Changing an antibody against a DUF6978 family protein

The target, a DUF6978 family protein from Paenibacillus: MLSQDEVDYLLSLIKILTDSKGIKLPIPGESLELQLHGKDDREKFIIDVNRKGTINVKKCTFQTRHQKSIVLLRLDLSGSPHRNPNGDVIQCPHLHIFKEGYGTSWAYPIDDKIFSDVDNLAQALKDFLLYNHVEEPYPAIMQIQTLI

The starting Fv, numbered sequentially along each chain: VH: EVQLQESGPSLVKPSQTLSLTCSVTGDIFTGYHLSWIRKFPGNKLEYMGYITLIGITYYHPSLKSRISITRDTSKNQHYLQLSSVTTEDTATYYCANYPLFYWGEGTLVTVSA VL: DIVLTQSPATLSVTPGDSVSLSCRASQSIDDYLHWYQQKSHESPRLLIKYATTLLSGIPSRFSGSGSGTDFTLSINSVETEDFGMYFCQQSFTRPRTFGGGTKLEIK

Structure prediction before any mutation:
């Protein structure tokens, strides 16, 4: 169980992608895990790229979790609206941010200066990596071509 | 919305230390790193360096011996110090978030005798 | 250090003209090239990130192209509000560097 101060520290760390090979975005129904570690720290992180559900190419979730499987951030690009603990309903795209005592139950509208093209999955992933302080340059991010 | 504002003296004498403050306000996740950029007369921009939320700094190599970027998280402020200034340090100084999506209004600092 | 060379230094045009501004990197920077506009008495404004991605709220007459070493900012049908300075900036490696700028001015 992490305090807010510990989560804020983890979110602030400069992170490095462990594997420098190209990133192939998953097709709908698949997912991808990116392994990361702190640049000047032994902390480890996973960024999940999840395209769960039926055939809907717009359904995608990016989330950052600490190696203890604690979700720190989750970006929902599309999907159902989220109800916050205060009753507010937040439409996708929205960003869940860990809050002590709530986990990721709080969601916020995205900042469209930071996440400028949520329909471009490769760009959205770059924006999410940058939001997490992942050190550039990133490996090439490729969309899988349609087969058949 | 995120807002950045530079403050400090507009006139500094040669050989003195230039000291500026960047104040950050507005809603939102506070994981931003802050950068200092300057624009010389003649419209040349120089990326001076940045500081992370946890205090790690990255400086332009040409400035490394004279520059210090520091922060006070309790005040949500970041500071620039540039020592041993000359007239060639006359510029408009900006703070900006990293990556450079939000910029302060800028403050002109003139170095003259 | 990666040097970014912008050309031309000054571009004089009439509103309604279409223009292209060049930025050339001293080594490959993949698509880690960003374009800023700075109008008189304003702070710089990011227009395009990663060579081609237009930021939210930027008019569609702006577009970016290129990768590797050669990059172009295009303005289709320049408007009077577009006059000012344009800078490219790379984030591929440290130190981060800016180009020398192109001044877009009224003819």
């Amino acid at each position: 169980m992490l305090s807010q101060d510990e989560v804020d520290y983890l979110l602030s760390l400069i992170k490095i992608l462990t594997d420098s090979k190209g990133i192939k975005l998953p097709i709908p129904g698949e997912s991808l895990e990116l392994q990361l570690h702190g640049k000047d720290d032994r902390e480890k992180f996973i960024i999940d790229v999840n395209r769960k559900g039926t055939i809907n190419v717009k359904k995608c979730t990016f989330q950052t979790r600490h190696q203890k499987s604690i979700v720190l951030l989750r970006l929902d690009l599309s999907g159902s609206p989220h109800r916050n603990p205060n009753g507010d309903v937040i439409q996708c795209p929205h960003l869940h941010i860990f809050k002590e005592g709530y986990g990721t139950s709080w969601a916020y509208p995205i900042d469209d200066k930071i996440f400028s093209d949520v329909d471009n999955l490769a760009q959205a992933l770059k924006d999410f990596l940058l939001y997490n302080h992942v050190e550039e340059p990133y490996p090439a991010i490729m969309q899988i071509q349609t087969l058949i | 919305e995120v807002q950045l504002q530079e403050s400090g003296p507009s006139l500094v004498k040669p050989s003195q230390t230039l000291s500026l403050t960047c104040s950050v306000t507005g809603d939102i996740f506070t994981g931003y790193h802050l950068s200092w950029i300057r624009k010389f007369p003649g419209n040349k921009l120089e990326y001076m360096g940045y500081i992370t939320l946890i205090g790690i700094t990255y400086y332009h190599p040409s400035l490394k011996s004279r520059i210090s970027i520091t922060r006070d998280t309790s005040k949500n402020q970041h500071y620039l110090q540039l020592s041993s200034v000359t007239t060639e340090d006359t510029a408009t100084y900006y703070c900006a978030n990293y990556p450079l999506f939000y910029w302060g209004e800028g403050t002109l600092v003139t170095v003259s005798a | 250090d990666i040097v970014l060379t912008q050309s031309p230094a000054t571009l004089s045009v009439t509103p309604g003209d279409s223009v292209s501004l060049s930025c050339r990197a001293s080594q490959s920077i993949d698509d880690y090239l960003h374009w800023y506009q700075q109008k008189s008495h304003e702070s710089p404004r990011l227009l395009i990130k990663y060579a081609t991605t237009l930021l939210s709220g930027i008019p569609s007459r702006f577009s970016g192209s290129g990768s590797g070493t050669d990059f172009t900012l295009s303005i289709n049908s320049v408007e009077t509000e577009d006059f000012g300075m344009y800078f490219c900036q790379q984030s591929f490696t440290r130190p981060r560097t800016f180009g020398g700028g192109t001044k877009l001015e009224i003819k």

Every structure and effect reported here was computed rather than measured.

1. The first candidate had serine in place of VL Phe92, a CDR-L3 residue that rested against the target's Pro137. Introduced into the starting design, it produced a predicted loss in binding. No reliable pose emerged, but serine was probably too small and polar to cover the proline ring.

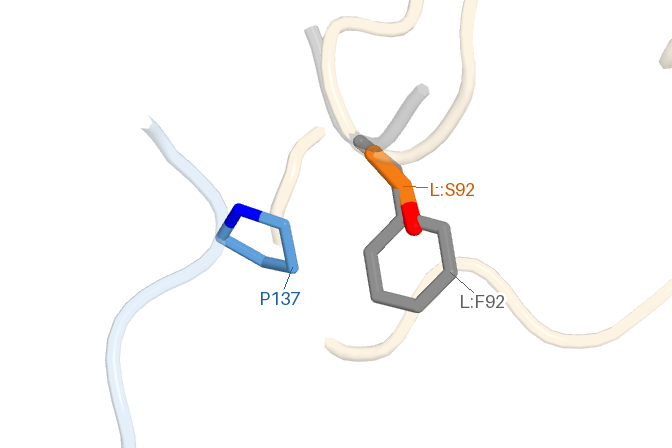
Serine in place of VL Phe92 near target Pro137, with the old side chain gray, the new orange and target residues blue. Dashes in these pictures mark polar contacts in a single prediction; the text goes by what most predictions agree on, which may be fewer bonds.

2. This candidate had threonine in place of VH Ile56, leucine for VH Tyr98, glycine for VH Phe101 and threonine for VL Tyr50. The old residues respectively touched the target's Asp40, grazed Glu136, contacted Ile114, and lay against Lys126 while hydrogen-bonding to Glu136. Predicted affinity fell sharply. The pose was uncertain, though removing three aromatic rings plausibly stripped away packing.

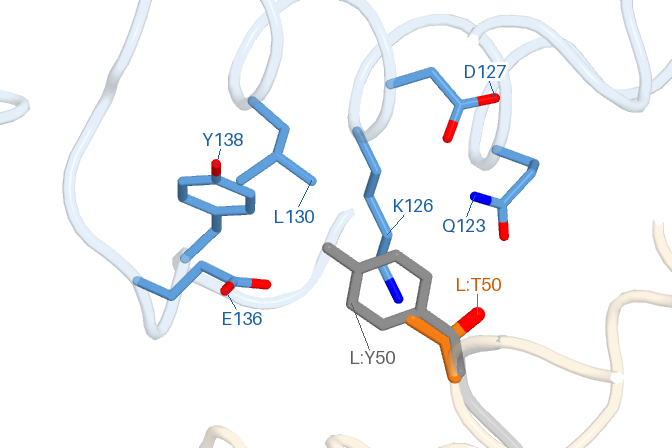
Threonine in place of VL Tyr50, overlaid on the earlier pose near target Lys126 and Glu136.

3. The binder was altered by isoleucine in place of VH Thr52, which touched the target's Ile14 from CDR-H2. Its modeled grip loosened. Without a dependable pose, crowding or the missing hydroxyl remained only possible explanations.

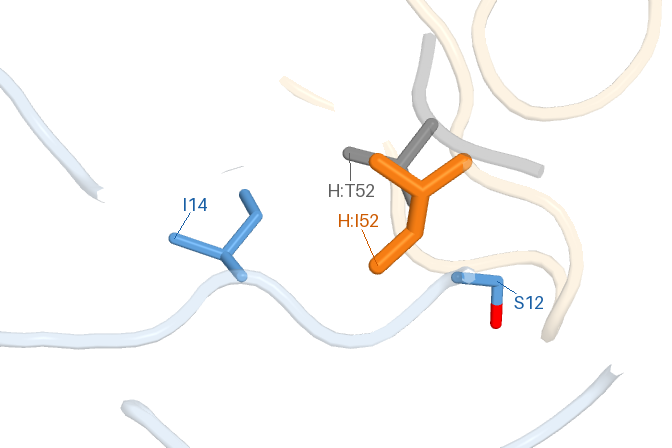
Isoleucine in place of VH Thr52 near target Ser12 and Ile14.

4. Tyrosine went in place of VH Phe101, a CDR-H3 residue packed against the target's Ile114. With this change, the binder was expected to bind far more tightly, and it became the running best. Tyrosine kept that packing, while VH Gly31 and VH Tyr32 lost contacts with the target's His133 and Ile114, respectively. The contacts did not explain the gain.

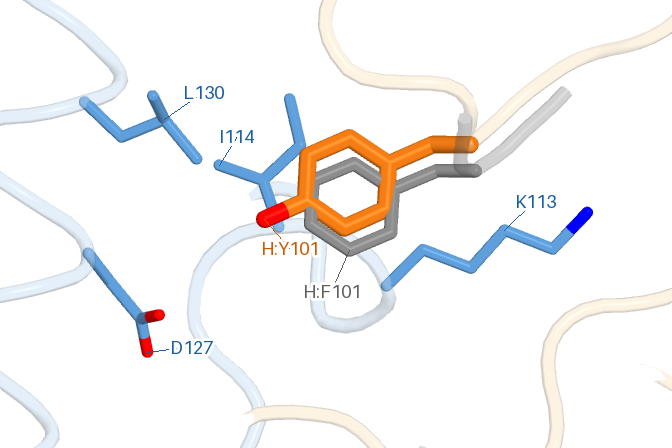
Tyrosine in place of VH Phe101 near target Lys113, Ile114, Asp127 and Leu130.

5. Glutamate went in place of VL Tyr32, which lay across the target's Glu136 and Pro137 and hydrogen-bonded to the Tyr138 backbone. Per the model, this probably lowered affinity greatly. No trustworthy pose resulted, but exchanging a ring for a negative charge beside the target's Glu136 could have both removed packing and added repulsion.

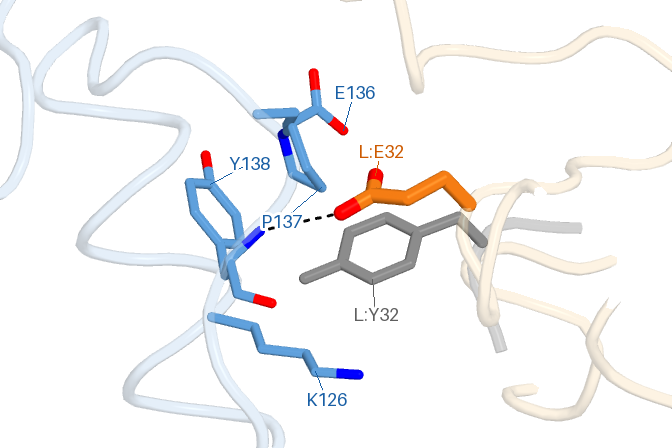
Glutamate in place of VL Tyr32 near target Glu136, Pro137 and Tyr138.

6. Modeled next were isoleucine in place of VH Thr30, valine for VL Leu55 and tyrosine for VL Phe92. The threonine had no stable contact, the leucine grazed the target's Lys113 and Ser116, and the phenylalanine covered Pro137. The combination appeared to enhance predicted binding and became the running best. VH Ile30 brushed the target's Asp111 and Ile114, VL Val55 settled against Lys113, and VL Tyr92 still covered Pro137. Closer packing may have helped, but no change could be credited individually.

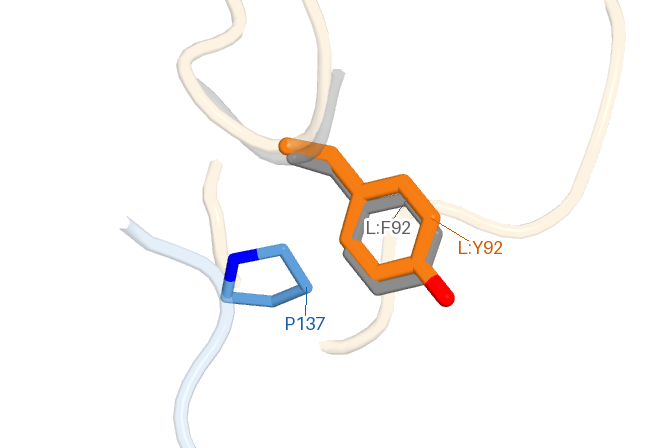
Tyrosine in place of VL Phe92 beside target Pro137.

7. This candidate had glycine in place of VH Ile54, which leaned on the target's helical Tyr9. Introduced into the running best, it produced essentially no net change in predicted binding and was not kept. The glycine backbone hydrogen-bonded to the target's Ser12, and contacts shifted in CDR-H1. The isoleucine side chain seemed dispensable.

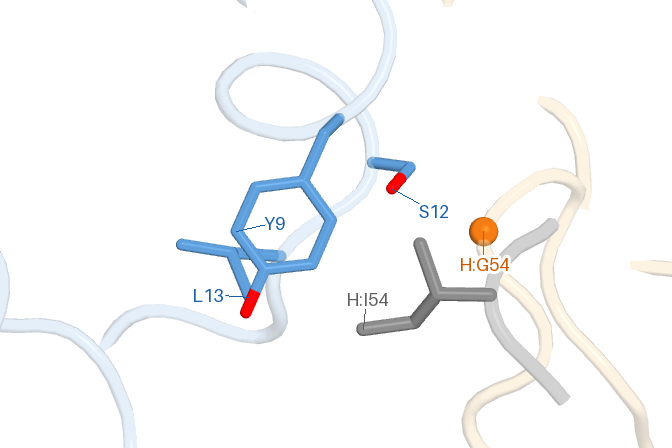
Glycine in place of VH Ile54 near target Tyr9 and Ser12.

8. Glycine in place of VH Ile54 returned, with leucine for VH His33, glycine for VH Pro99 and lysine for VL Arg94. On the target, the isoleucine touched Tyr9, the histidine hydrogen-bonded to Ser12 and His133, the proline contacted Leu130, and the arginine paired with Glu135 near Lys39. Predicted affinity rose, making this the running best.

VH Leu33 packed against the target's Ile14 and His133, both glycines made only glancing contact, and VL Lys94 preserved the salt bridge. VH Tyr98 gained the target's Ile14 and Leu130, while VH Phe29 traded Ile97 for Leu73. Better hydrophobic packing may explain the gain, which belonged to the set as a whole.

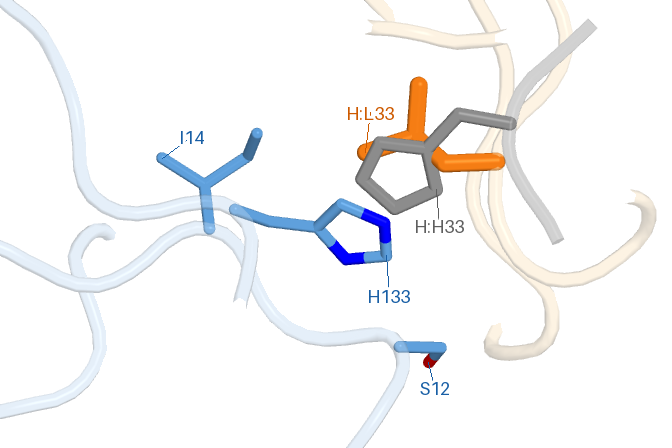
Leucine in place of VH His33 near target Ser12, Ile14 and His133.

9. The binder was altered by tryptophan in place of VH Tyr32, which by then hydrogen-bonded to the target's Asp8 and lay along Asp8, Leu11 and Ser12. Its predicted grip stayed about the same, so tyrosine remained. Tryptophan touched the target's Asp8 and Leu11 without the hydrogen bond, suggesting that bond mattered little.

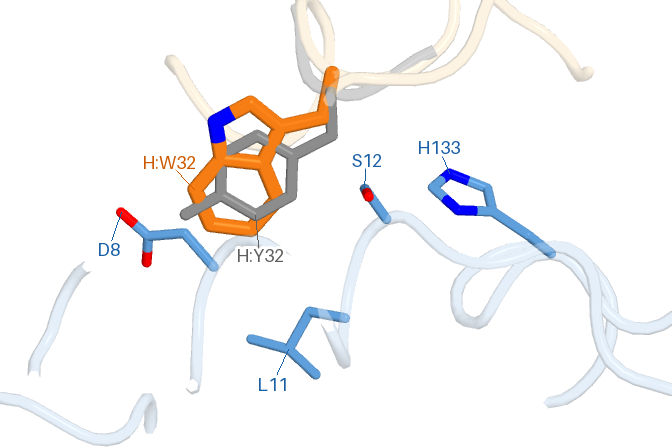
Tryptophan in place of VH Tyr32 near target Asp8, Leu11 and Ser12.

10. Lysine went in place of VH Tyr98, which spanned the target's Ile14, Leu130 and His133. The binder was expected to bind less tightly. Of those contacts only Leu130 survived, and VH Leu33 also lost the target's Ile14. A flexible, charged chain probably filled this largely nonpolar patch less well than a ring.

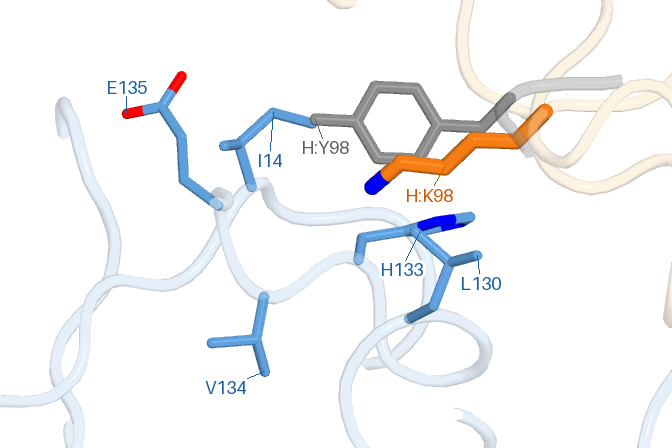
Lysine in place of VH Tyr98 near target Ile14, Leu130 and His133.

11. This candidate had histidine in place of VH Tyr101, leucine for VL Tyr32 and glycine for VL Ser91. The first tyrosine contacted the target's Lys113, Ile114 and Leu130, the second bound the Glu136–Tyr138 loop, and the serine hydrogen-bonded to Glu136. Per the model, affinity probably dropped steeply. VH His101 retained only the target's Ile114, and both VL positions lost their hydrogen bonds, likely weakening two patches at once.

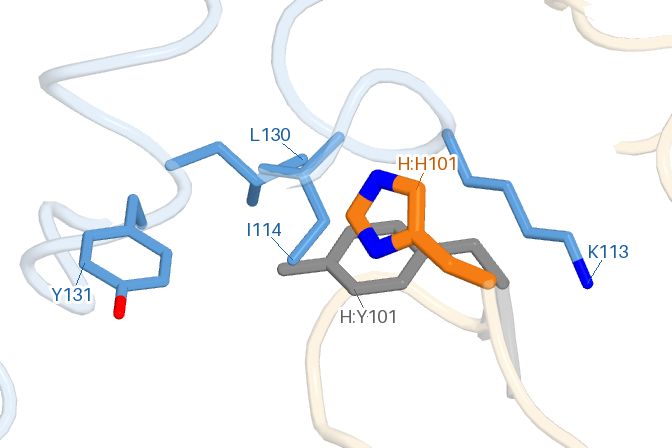
Histidine in place of VH Tyr101 near target Lys113, Ile114 and Leu130.

12. Modeled here were leucine in place of VH Phe29, valine for VH Gly54, histidine for VH Tyr102 and isoleucine for VL Tyr32. The old residues respectively met the target's Leu11, Leu73 and Tyr131; grazed Tyr9 and Ser12; engaged Asp111, Lys113 and Ile114; and held the Glu136–Tyr138 loop. Predicted binding appeared severely impaired. The new VH residues largely kept or extended their contacts, but hydrogen bonds from VL positions 32 and 91 to the target's Tyr138 and Glu136 vanished. That cast suspicion on VL Ile32 without isolating it.

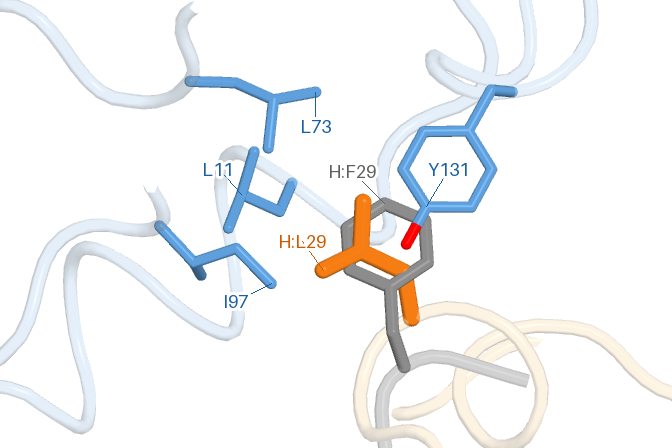
Leucine in place of VH Phe29 near target Leu11, Leu73, Ile97 and Tyr131.

13. This candidate had lysine in place of VH Phe29, threonine for VH Tyr102, proline for VL Tyr32 and methionine for VL Leu54. The three aromatics held the contacts just described, and the leucine skimmed the target's Ser116. Introduced into the running best, the changes produced a large predicted loss. VH Lys29 touched only the target's Ile97, VH Thr102 disengaged, VL Pro32 merely brushed Glu136, and VL Met54 still skimmed Ser116. Losing three rings was the likely cause.

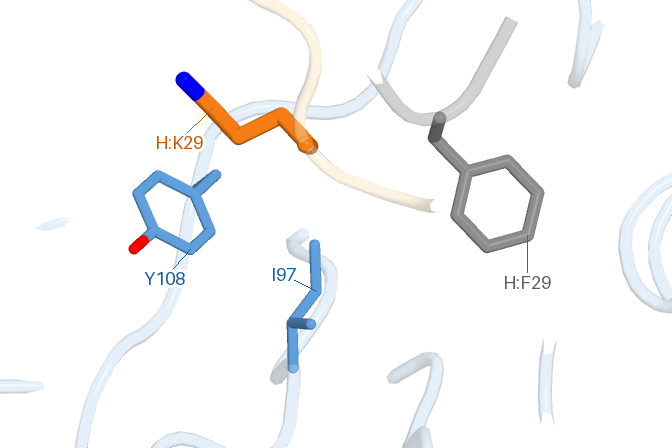
Lysine in place of VH Phe29 near target Ile97 and Tyr108, with the old binder overlaid on the new pose.

14. Arginine went in place of VH Tyr32, the contact for the target's Asp8, Leu11 and Ser12. Predicted affinity stayed roughly level, and the change was not kept. Arginine only grazed the target's Asp8 and Ser12, forming no salt bridge. As with tryptophan, the position seemed tolerant.

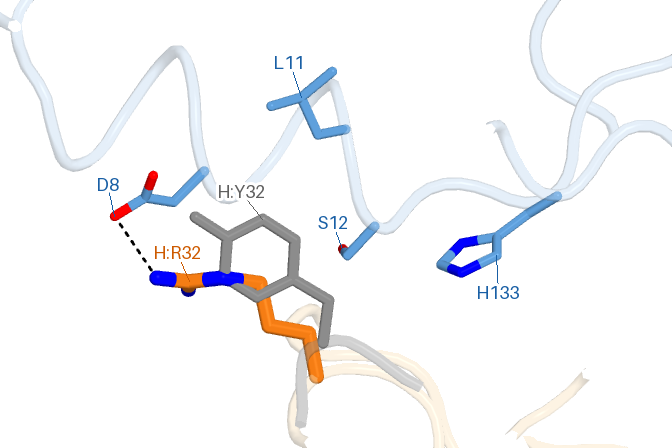
Arginine in place of VH Tyr32 near target Asp8, Leu11 and Ser12.

15. The binder was altered by tyrosine in place of both VH Phe29 and VH Leu33, tryptophan for VL Asp31 and valine for VL Tyr32. The old residues respectively contacted the target's Leu11, Leu73 and Tyr131; Ile14 and His133; Lys126, through a salt bridge; and the Glu136–Tyr138 loop. Its modeled grip loosened greatly. On the target, VH Tyr29 met Leu11 and Ile97, VH Tyr33 kept the leucine's partners, and VL Trp31 reached Pro139 and Ala140. The lost salt bridge and VL Val32's faint contact may have outweighed any added packing.

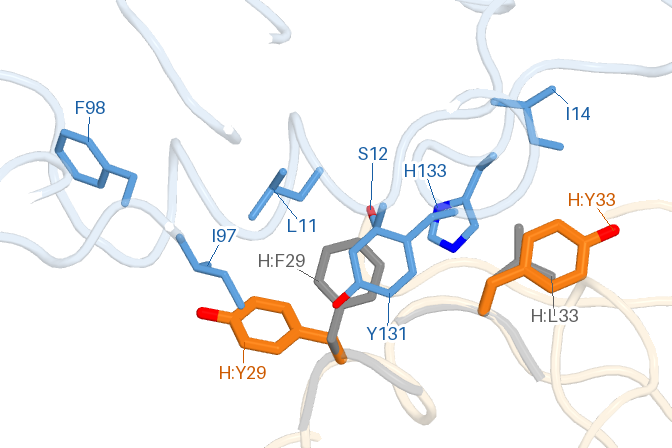
Tyrosines in place of VH Phe29 and VH Leu33 near target Leu11, Ile14, Ile97 and His133.

The best design overall was candidate 8, which included the changes from candidates 4 and 6 and was predicted to bind far better than the start: VH: EVQLQESGPSLVKPSQTLSLTCSVTGDIFIGYLLSWIRKFPGNKLEYMGYITLGGITYYHPSLKSRISITRDTSKNQHYLQLSSVTTEDTATYYCANYGLYYWGEGTLVTVSA VL: DIVLTQSPATLSVTPGDSVSLSCRASQSIDDYLHWYQQKSHESPRLLIKYATTLVSGIPSRFSGSGSGTDFTLSINSVETEDFGMYFCQQSYTKPRTFGGGTKLEIK

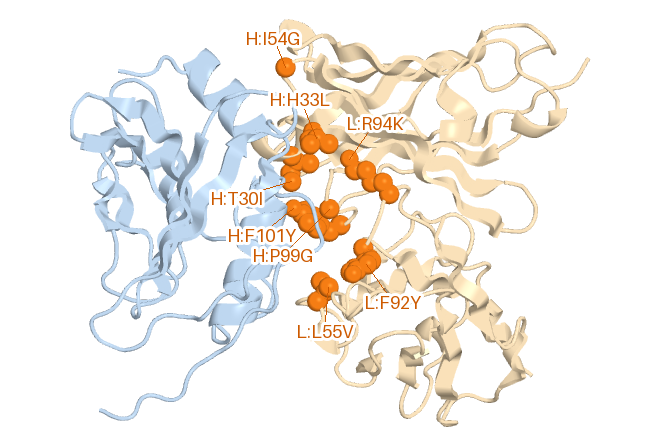
The final complex, with the target pale blue, the binder pale orange and changed side chains as orange spheres.

The predictions favored tyrosine at VH 101, against the target's Lys113, Ile114 and Leu130, and at VH 98, over Ile14, Leu130 and His133. On the target's Glu136–Tyr138 loop, they favored an aromatic at VL 92 and tyrosine at VL 32. Every candidate replacing the latter fared far worse, although only glutamate was tried alone.

With less direct evidence, they supported hydrophobic residues at VH 29 and 33, tyrosines at VH 102 and VL 50, and salt bridges from VL Asp31, Lys49 and Lys94 to the target's Lys126, Asp127 and Glu135. VH 32 and 54 tolerated variation. The predictions disfavored isoleucine at VH 52 and, above all, small or charged replacements for the key aromatic rings.